# Mutating a minibinder against a DUF4256 protein

A tyrosine on a loop is the landmark of this site, lying beside a strand that carries phenylalanines and a histidine. The target is a DUF4256 domain-containing protein from Bacteroidota, possibly one domain of it, and the binder has 63 residues. All structures and all effects of sequence changes are inferred from computational predictions, not measured.

Target sequence: MIEKKKKLTSQEFDSLIEKLKNRFDKINYIQSKVSWQTIETILSKQDKKCRALFQMEKTGGEPNLIKMNNETNQYTFCDCSQESPLARRSCCYDQEALDKRKNNKPLFNAIEFAKEIGAQLLDESQYRFLQTLAPFDLKTSSWILTPDDIRKLGGALFCERRYQHVFTFHNGAESYYSSRGFRCIIEI

Starting binder: MKTQTIKADKPITRALALKVFKDVAKRDPDFKPKAGKIKLKFTPDGTIQASYYSEEEVNLLEE

Predicted complex (target, then binder):
Amino acid sequence: MIEKKKKLTSQEFDSLIEKLKNRFDKINYIQSKVSWQTIETILSKQDKKCRALFQMEKTGGEPNLIKMNNETNQYTFCDCSQESPLARRSCCYDQEALDKRKNNKPLFNAIEFAKEIGAQLLDESQYRFLQTLAPFDLKTSSWILTPDDIRKLGGALFCERRYQHVFTFHNGAESYYSSRGFRCIIEI
Amino acid sequence: MKTQTIKADKPITRALALKVFKDVAKRDPDFKPKAGKIKLKFTPDGTIQASYYSEEEVNLLEE
């Protein structure tokens, strides 16, 4: 169960920051272009973003910094667990797809769960960028944010990495299986 | 007749594309091509379309 809009306690914030810092120190995808103190200072002023990162961590995403935009001073955190997190798997794409499914309904859909976390699904460009940093989704797959003109045709997009290639699939938005999950991305 | 579409990040062979779709058939209960025949169409944008009949569709046509 995800609590929306609740400010983290000081203890929860400190715990989150320690986990994020330890992960960043171990794996720095942006090659030390920014000090962790700068990131921590930004996060200390953004209650909603901290809650979102806390929920990403709690649901198994292992969020880490993947990109910095020097022109906007924006920092991108993304789920960097090697596989889509277990707590986020076995889901269809969105609420419309969930409502249409009469048999074997999943417990949640990717779009609404990401909203409850306070984050977004990656779009195809963001997903492909993530896959340049390290090999992800070797055994699982991830729903990605699907453009409206594609979603109107009844389907949705998901991605995975197999045979050292990144694949994008277009299939029914209501489809799912145990390894179909999603990843979250957030700008701070 | 049903279709499923994939897009690879780099050009792939017909053999690899078929292997990818066979892997999907093993894990996706909603992708069940009949008789193991999948027709592939490769497009210049890197899209690969699989066309197939499901077992349900073949059974209905035979009735």

The landmark is the target's Tyr163. The binder's first helix rests against it and against the target's Phe167 and Phe169, while the binder's first strand and the following loop pair through backbone hydrogen bonds with the target's Val166, Thr168 and His170. Each mutant is made from the best design so far, called the template, and compared with it.

## Lysine 7 to leucine, aspartate 30 to threonine

The binder's Lys7 pairs through its backbone with the target's Thr168, and Asp30, in a loop, grazes the target's Arg101 and Ser175. Changing both is predicted to diminish binding sharply, so the template stays.

Leu7 keeps the backbone bond, and Thr30 brushes the target's Asn171 and Ser175. These contacts do not explain so large a drop. Removing two charges may matter, but neither substitution is tested alone.

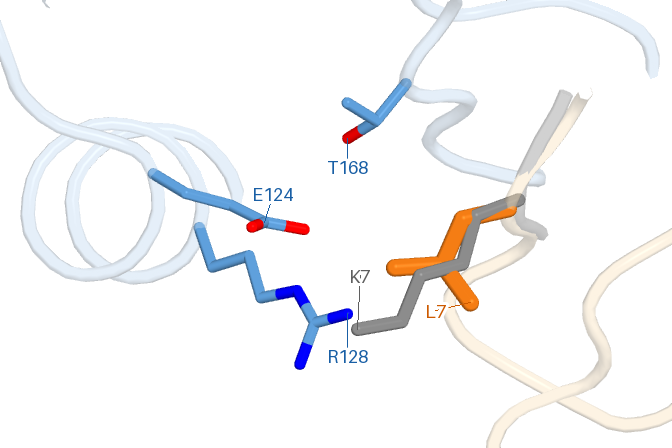
Lysine 7 to leucine near Glu124, Arg128 and Thr168, with the old side chain gray, the new one orange and target residues blue. Each close-up shows one of several predicted models, with close polar atoms joined by dashes; the text goes by what most predictions agree on, which may be fewer bonds.

## Arginine 27 to leucine, aspartate 28 to serine

The binder's Arg27 forms a salt bridge with the target's Glu160, sits near the like-charged Arg162, and both packs against and hydrogen-bonds to Tyr177. Asp28 also leans on Tyr177. The double mutant comes out far behind in the prediction and is dropped.

Leu27 offers only a backbone hydrogen bond to Tyr177, and Ser28 has no lasting contact. New links from the binder's Gln4 to His170 and Lys7 to Glu124 evidently fail to compensate. The lost salt bridge and ring packing are plausible causes, though the two substitutions cannot be separated.

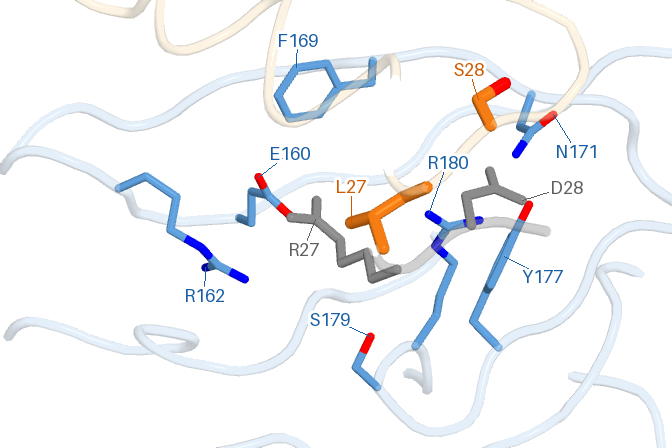
Arginine 27 to leucine and aspartate 28 to serine, with target residues including Glu160, Arg162 and Tyr177.

## Isoleucine 6 to valine, alanine 8 to leucine

On the binder's strand, Ile6 lies against the target's Phe167 and Phe169, and Ala8 against Phe167. With both replaced, predicted binding is much weaker, and the template is retained.

Val6 and Leu8 touch the same rings. The binder's Gln4 gains contacts with Phe169 and His170, but the hydrogen bonds from Asp9 to the target's His165 and from Arg27 to Tyr177 disappear. Shrinking one side chain while enlarging the other may change how the strand is seated.

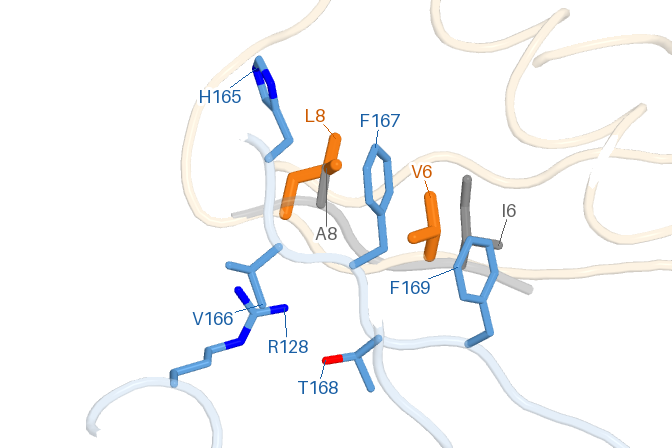
Isoleucine 6 to valine and alanine 8 to leucine beside the target's His165 to Phe169.

## Leucine 16 to histidine

Leu16, in the binder's first helix, packs against the target's Tyr163. Histidine here is disfavored by the calculation and is not kept.

His16 still meets Tyr163 and also reaches the target's His165, so touching more is not enough. A flat, polar ring probably suits this spot less well than a nonpolar leucine.

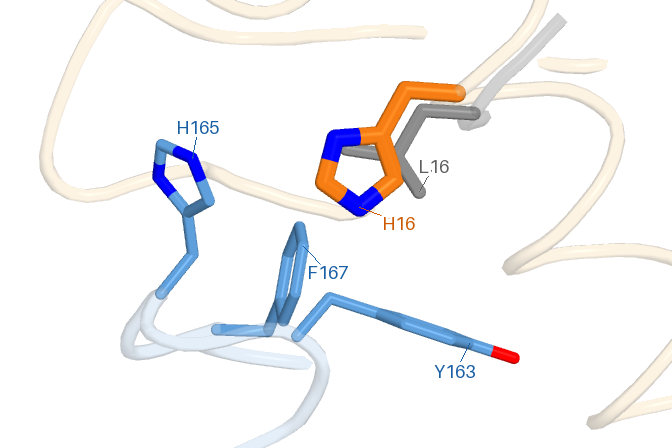
Leucine 16 to histidine near the target's Tyr163, His165 and Phe167.

## Leucine 16 to alanine

The same leucine against Tyr163 is now trimmed to a methyl group. The predicted effect is negative, and leucine stays.

Ala16 no longer holds any target contact. Elsewhere, the binder's Gln4 gains a hydrogen bond to His170 and Arg27 loses its bond to Tyr177. Together with the histidine mutant, this suggests that position 16 needs both reach and nonpolar character.

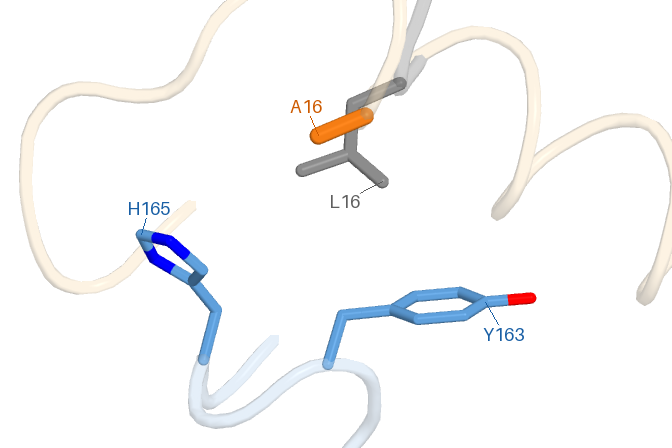
Leucine 16 to alanine near the target's Tyr163 and His165.

## Lysine 19 to leucine, valine 24 to alanine

Further along the binder's helix, Lys19 rests on the target's Tyr163 and Val24 on Phe169. Predicted binding is essentially unchanged by the pair, so the template stands.

Leu19 and Ala24 keep those partners, while the binder's Gln4 gains packing with Phe169 and Arg27 loses its hydrogen bond to Tyr177. Lysine may contribute mainly its hydrocarbon stem, which leucine can mimic, although opposing effects could also be cancelling.

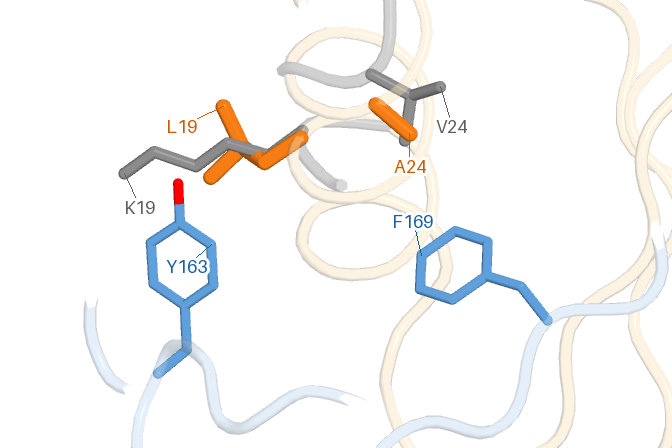
Lysine 19 to leucine and valine 24 to alanine with the target's Tyr163 and Phe169.

## Threonine 5 to serine, isoleucine 6 to methionine

The binder's Thr5 pairs through its backbone with the target's His170, and Ile6 packs against Phe167 and Phe169. This mutant is predicted to boost binding and becomes the template, carrying both substitutions forward.

Ser5 and Met6 keep the same partners, so the gain has no obvious source in the contacts. Methionine is longer and more flexible than isoleucine and may settle better against the rings. That would fit the poor prediction for the mutant with the shorter valine, but position 6 never changes alone.

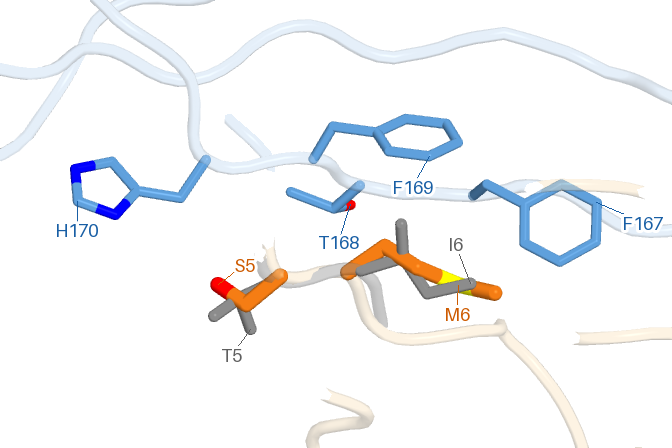
Isoleucine 6 to methionine and threonine 5 to serine beside the target's Phe167 to His170.

## Threonine 13 to serine, leucine 61 to valine

Neither Thr13, in a binder loop, nor Leu61, in its second helix, holds a contact with the target. The mutant comes out level in the prediction and is not adopted.

Ser13 and Val61 also stay off the target, and such conservative substitutions probably leave the interface undisturbed.

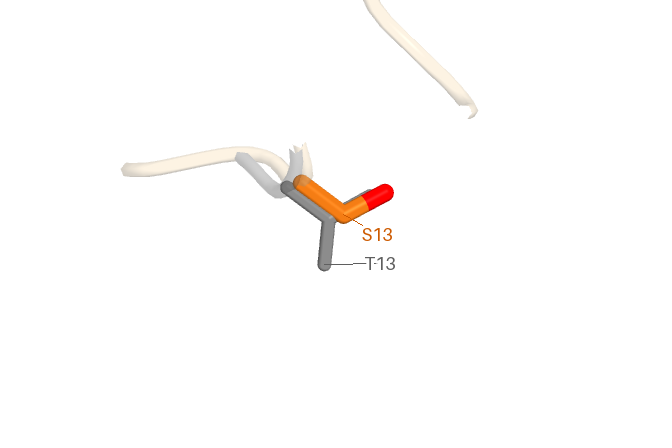
Threonine 13 to serine, with no target residue close enough to draw.

## Alanine 8 to serine

The binder's Ala8 sits against the target's Phe167. Adding a hydroxyl makes no appreciable difference to predicted binding, and alanine is retained.

Ser8 keeps that packing and hydrogen-bonds to the target's His165, but the binder's Asp9 loses both its bond and its packing with that histidine. The binder also gains contacts from Gln4 to Phe169, Lys7 to Glu124 and Lys10 to the Gln164 backbone. It looks like an exchange of interactions with no net benefit.

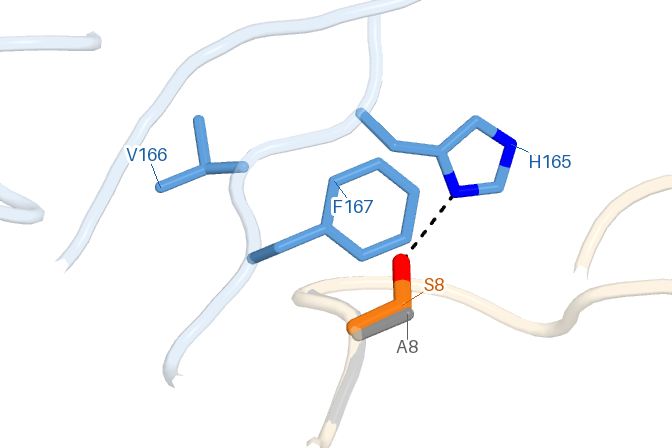
Alanine 8 to serine near the target's His165, Val166 and Phe167.

## Arginine 27 to phenylalanine

In the current template, the binder's Arg27 bridges to the target's Glu160, lies near Arg162 and packs against Tyr177. With phenylalanine, predicted binding is weaker, so arginine stays.

Phe27 still packs against Tyr177, and the binder's Pro29 joins it, but the salt bridge is gone. This single substitution suggests that pairing with Glu160 is worth more than relieving any repulsion from Arg162.

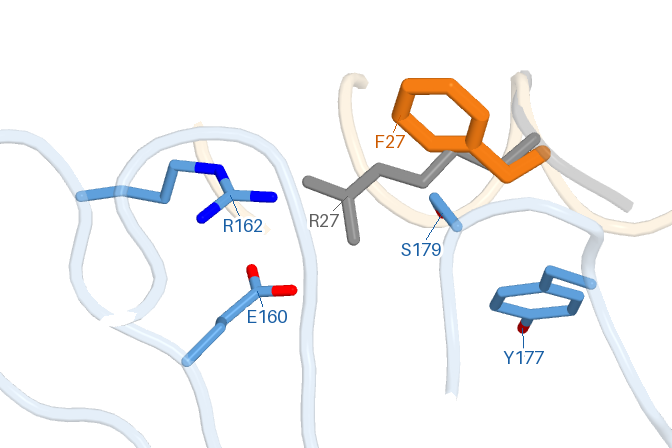
Arginine 27 to phenylalanine among the target's Glu160, Arg162, Tyr177 and Ser179.

## Serine 5 to asparagine, proline 29 to leucine

The binder's Ser5 makes the backbone bond to the target's His170, and Pro29 skims Tyr176 and Tyr177. The predicted effect is neutral, leaving the template as it is.

Asn5 preserves the bond, which needs no particular side chain. Leu29 packs against Tyr176, but this added contact brings the pair no evident advantage.

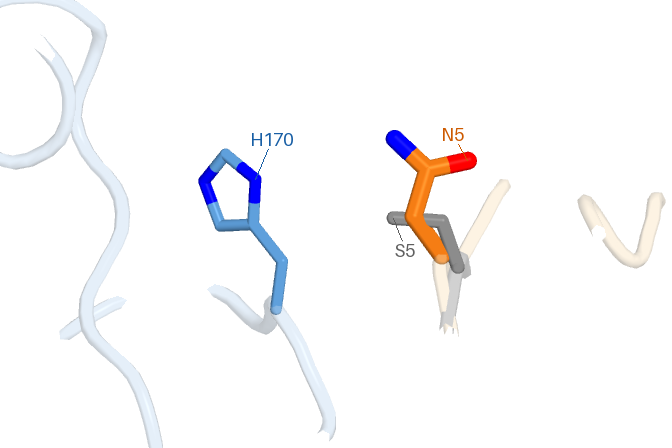
Serine 5 to asparagine beside the target's His170.

## Glutamine 4 to isoleucine

Gln4, on the binder's strand, hydrogen-bonds to the target's Asn171. The calculation is indifferent to isoleucine here, and glutamine remains.

Ile4 packs against Asn171 instead, and the binder's Pro29 gains packing with Tyr177. Polar and nonpolar contact seem roughly interchangeable at this position.

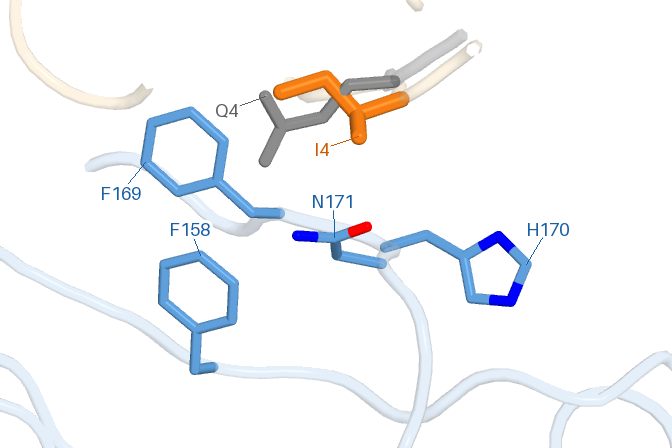
Glutamine 4 to isoleucine near the target's Phe158, Phe169, His170 and Asn171.

## Arginine 27 to phenylalanine, aspartate 28 to leucine

The binder's Arg27 engages the target's Glu160 and Tyr177, while Asp28 now only brushes Tyr177. Replacing both is strongly disfavored by the calculation, and the template is kept.

The mutant cannot be placed reliably on the target, so no new contacts can be assigned. Since phenylalanine alone costs less, Leu28 appears to add to the penalty, perhaps by disturbing the loop after the helix.

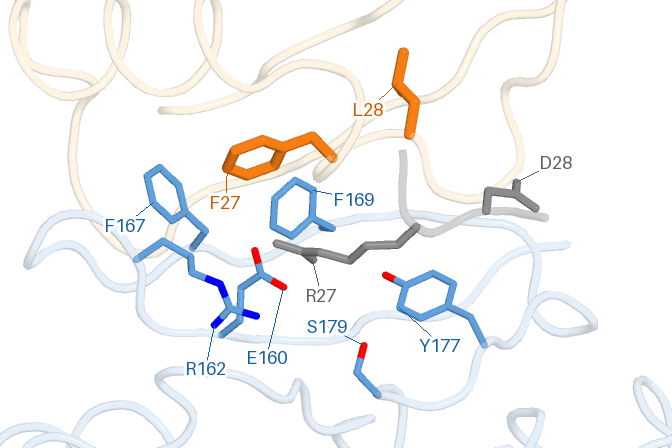
Arginine 27 to phenylalanine and aspartate 28 to leucine, laid onto the template's pose near the target's Glu160, Arg162 and Tyr177.

## Lysine 34 to phenylalanine

Lys34 lies in a binder loop and has no persistent contact with the target. The phenylalanine mutant comes out ahead in the prediction and becomes the template.

Phe34 does not engage the target either, but the binder's Phe31 now packs against the target's Asn171. The effect is presumably indirect, perhaps a steadier loop.

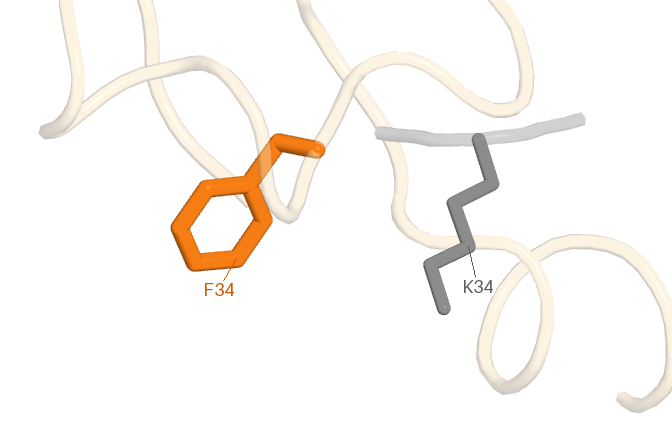
Lysine 34 to phenylalanine, with the old binder laid onto the new pose and no target residue close enough to draw.

## Phenylalanine 31 to leucine

The binder's Phe31 packs against the target's Asn171. With leucine, predicted binding is about the same, and phenylalanine is retained.

Leu31 only grazes Asn171. Losing that packing costs little, so it is unlikely to be the whole explanation for the benefit of Phe34.

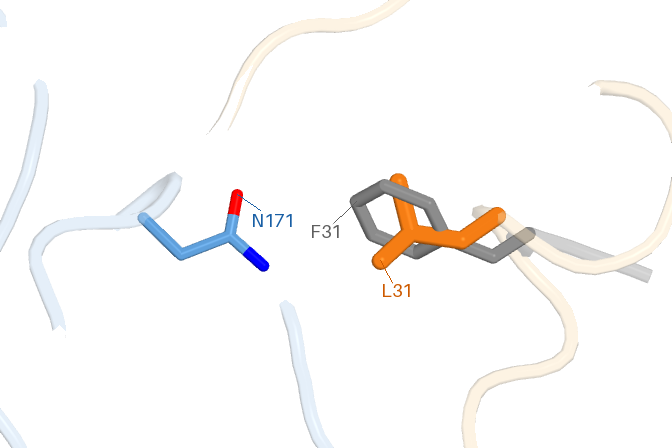
Phenylalanine 31 to leucine beside the target's Asn171.

## What this target asks of a binder

The best design combines threonine 5 to serine, isoleucine 6 to methionine and lysine 34 to phenylalanine. Its predicted binding is much stronger than that of the starting binder, and its interface is modelled with confidence.

Final binder: MKTQSMKADKPITRALALKVFKDVAKRDPDFKPFAGKIKLKFTPDGTIQASYYSEEEVNLLEE

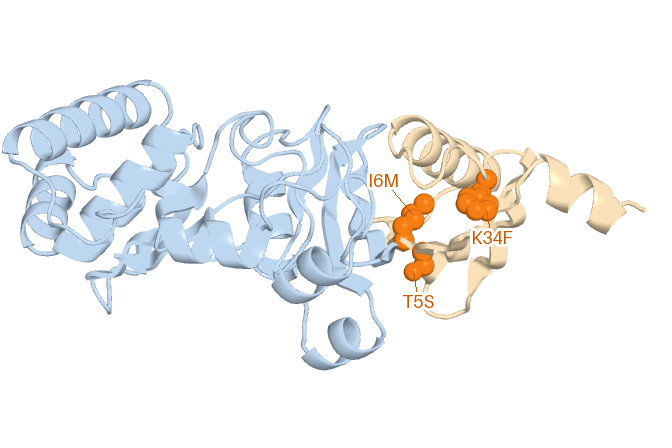
The final complex, with the target pale blue, the binder pale orange and the side chains that differ from the start as orange spheres.

The predictions favor a binder whose backbone pairs with the target's Val166, Thr168 and His170 through positions 9, 7 and 5, with nonpolar side chains covering the nearby aromatic rings. Methionine 6, introduced with serine 5, lies on Phe167 and Phe169, a small residue at 8 suits Phe167, and leucine 16 suits Tyr163. The binder's Val20, which touches these rings, and Asp23, which hydrogen-bonds to Tyr163, remain untested. At position 27 the predictions favor arginine, which can pair with Glu160 while packing against Tyr177, and off the interface they favor phenylalanine at 34.

The calculations argue against trading Arg27 for a hydrophobic residue, especially while also changing Asp28, and against making position 16 small or polar. They also disfavor valine 6 combined with leucine 8, and leucine 7 combined with threonine 30. Binder positions 4, 5, 19, 24, 29 and 31 appear more tolerant, and a new contact alone is no assurance of stronger predicted binding.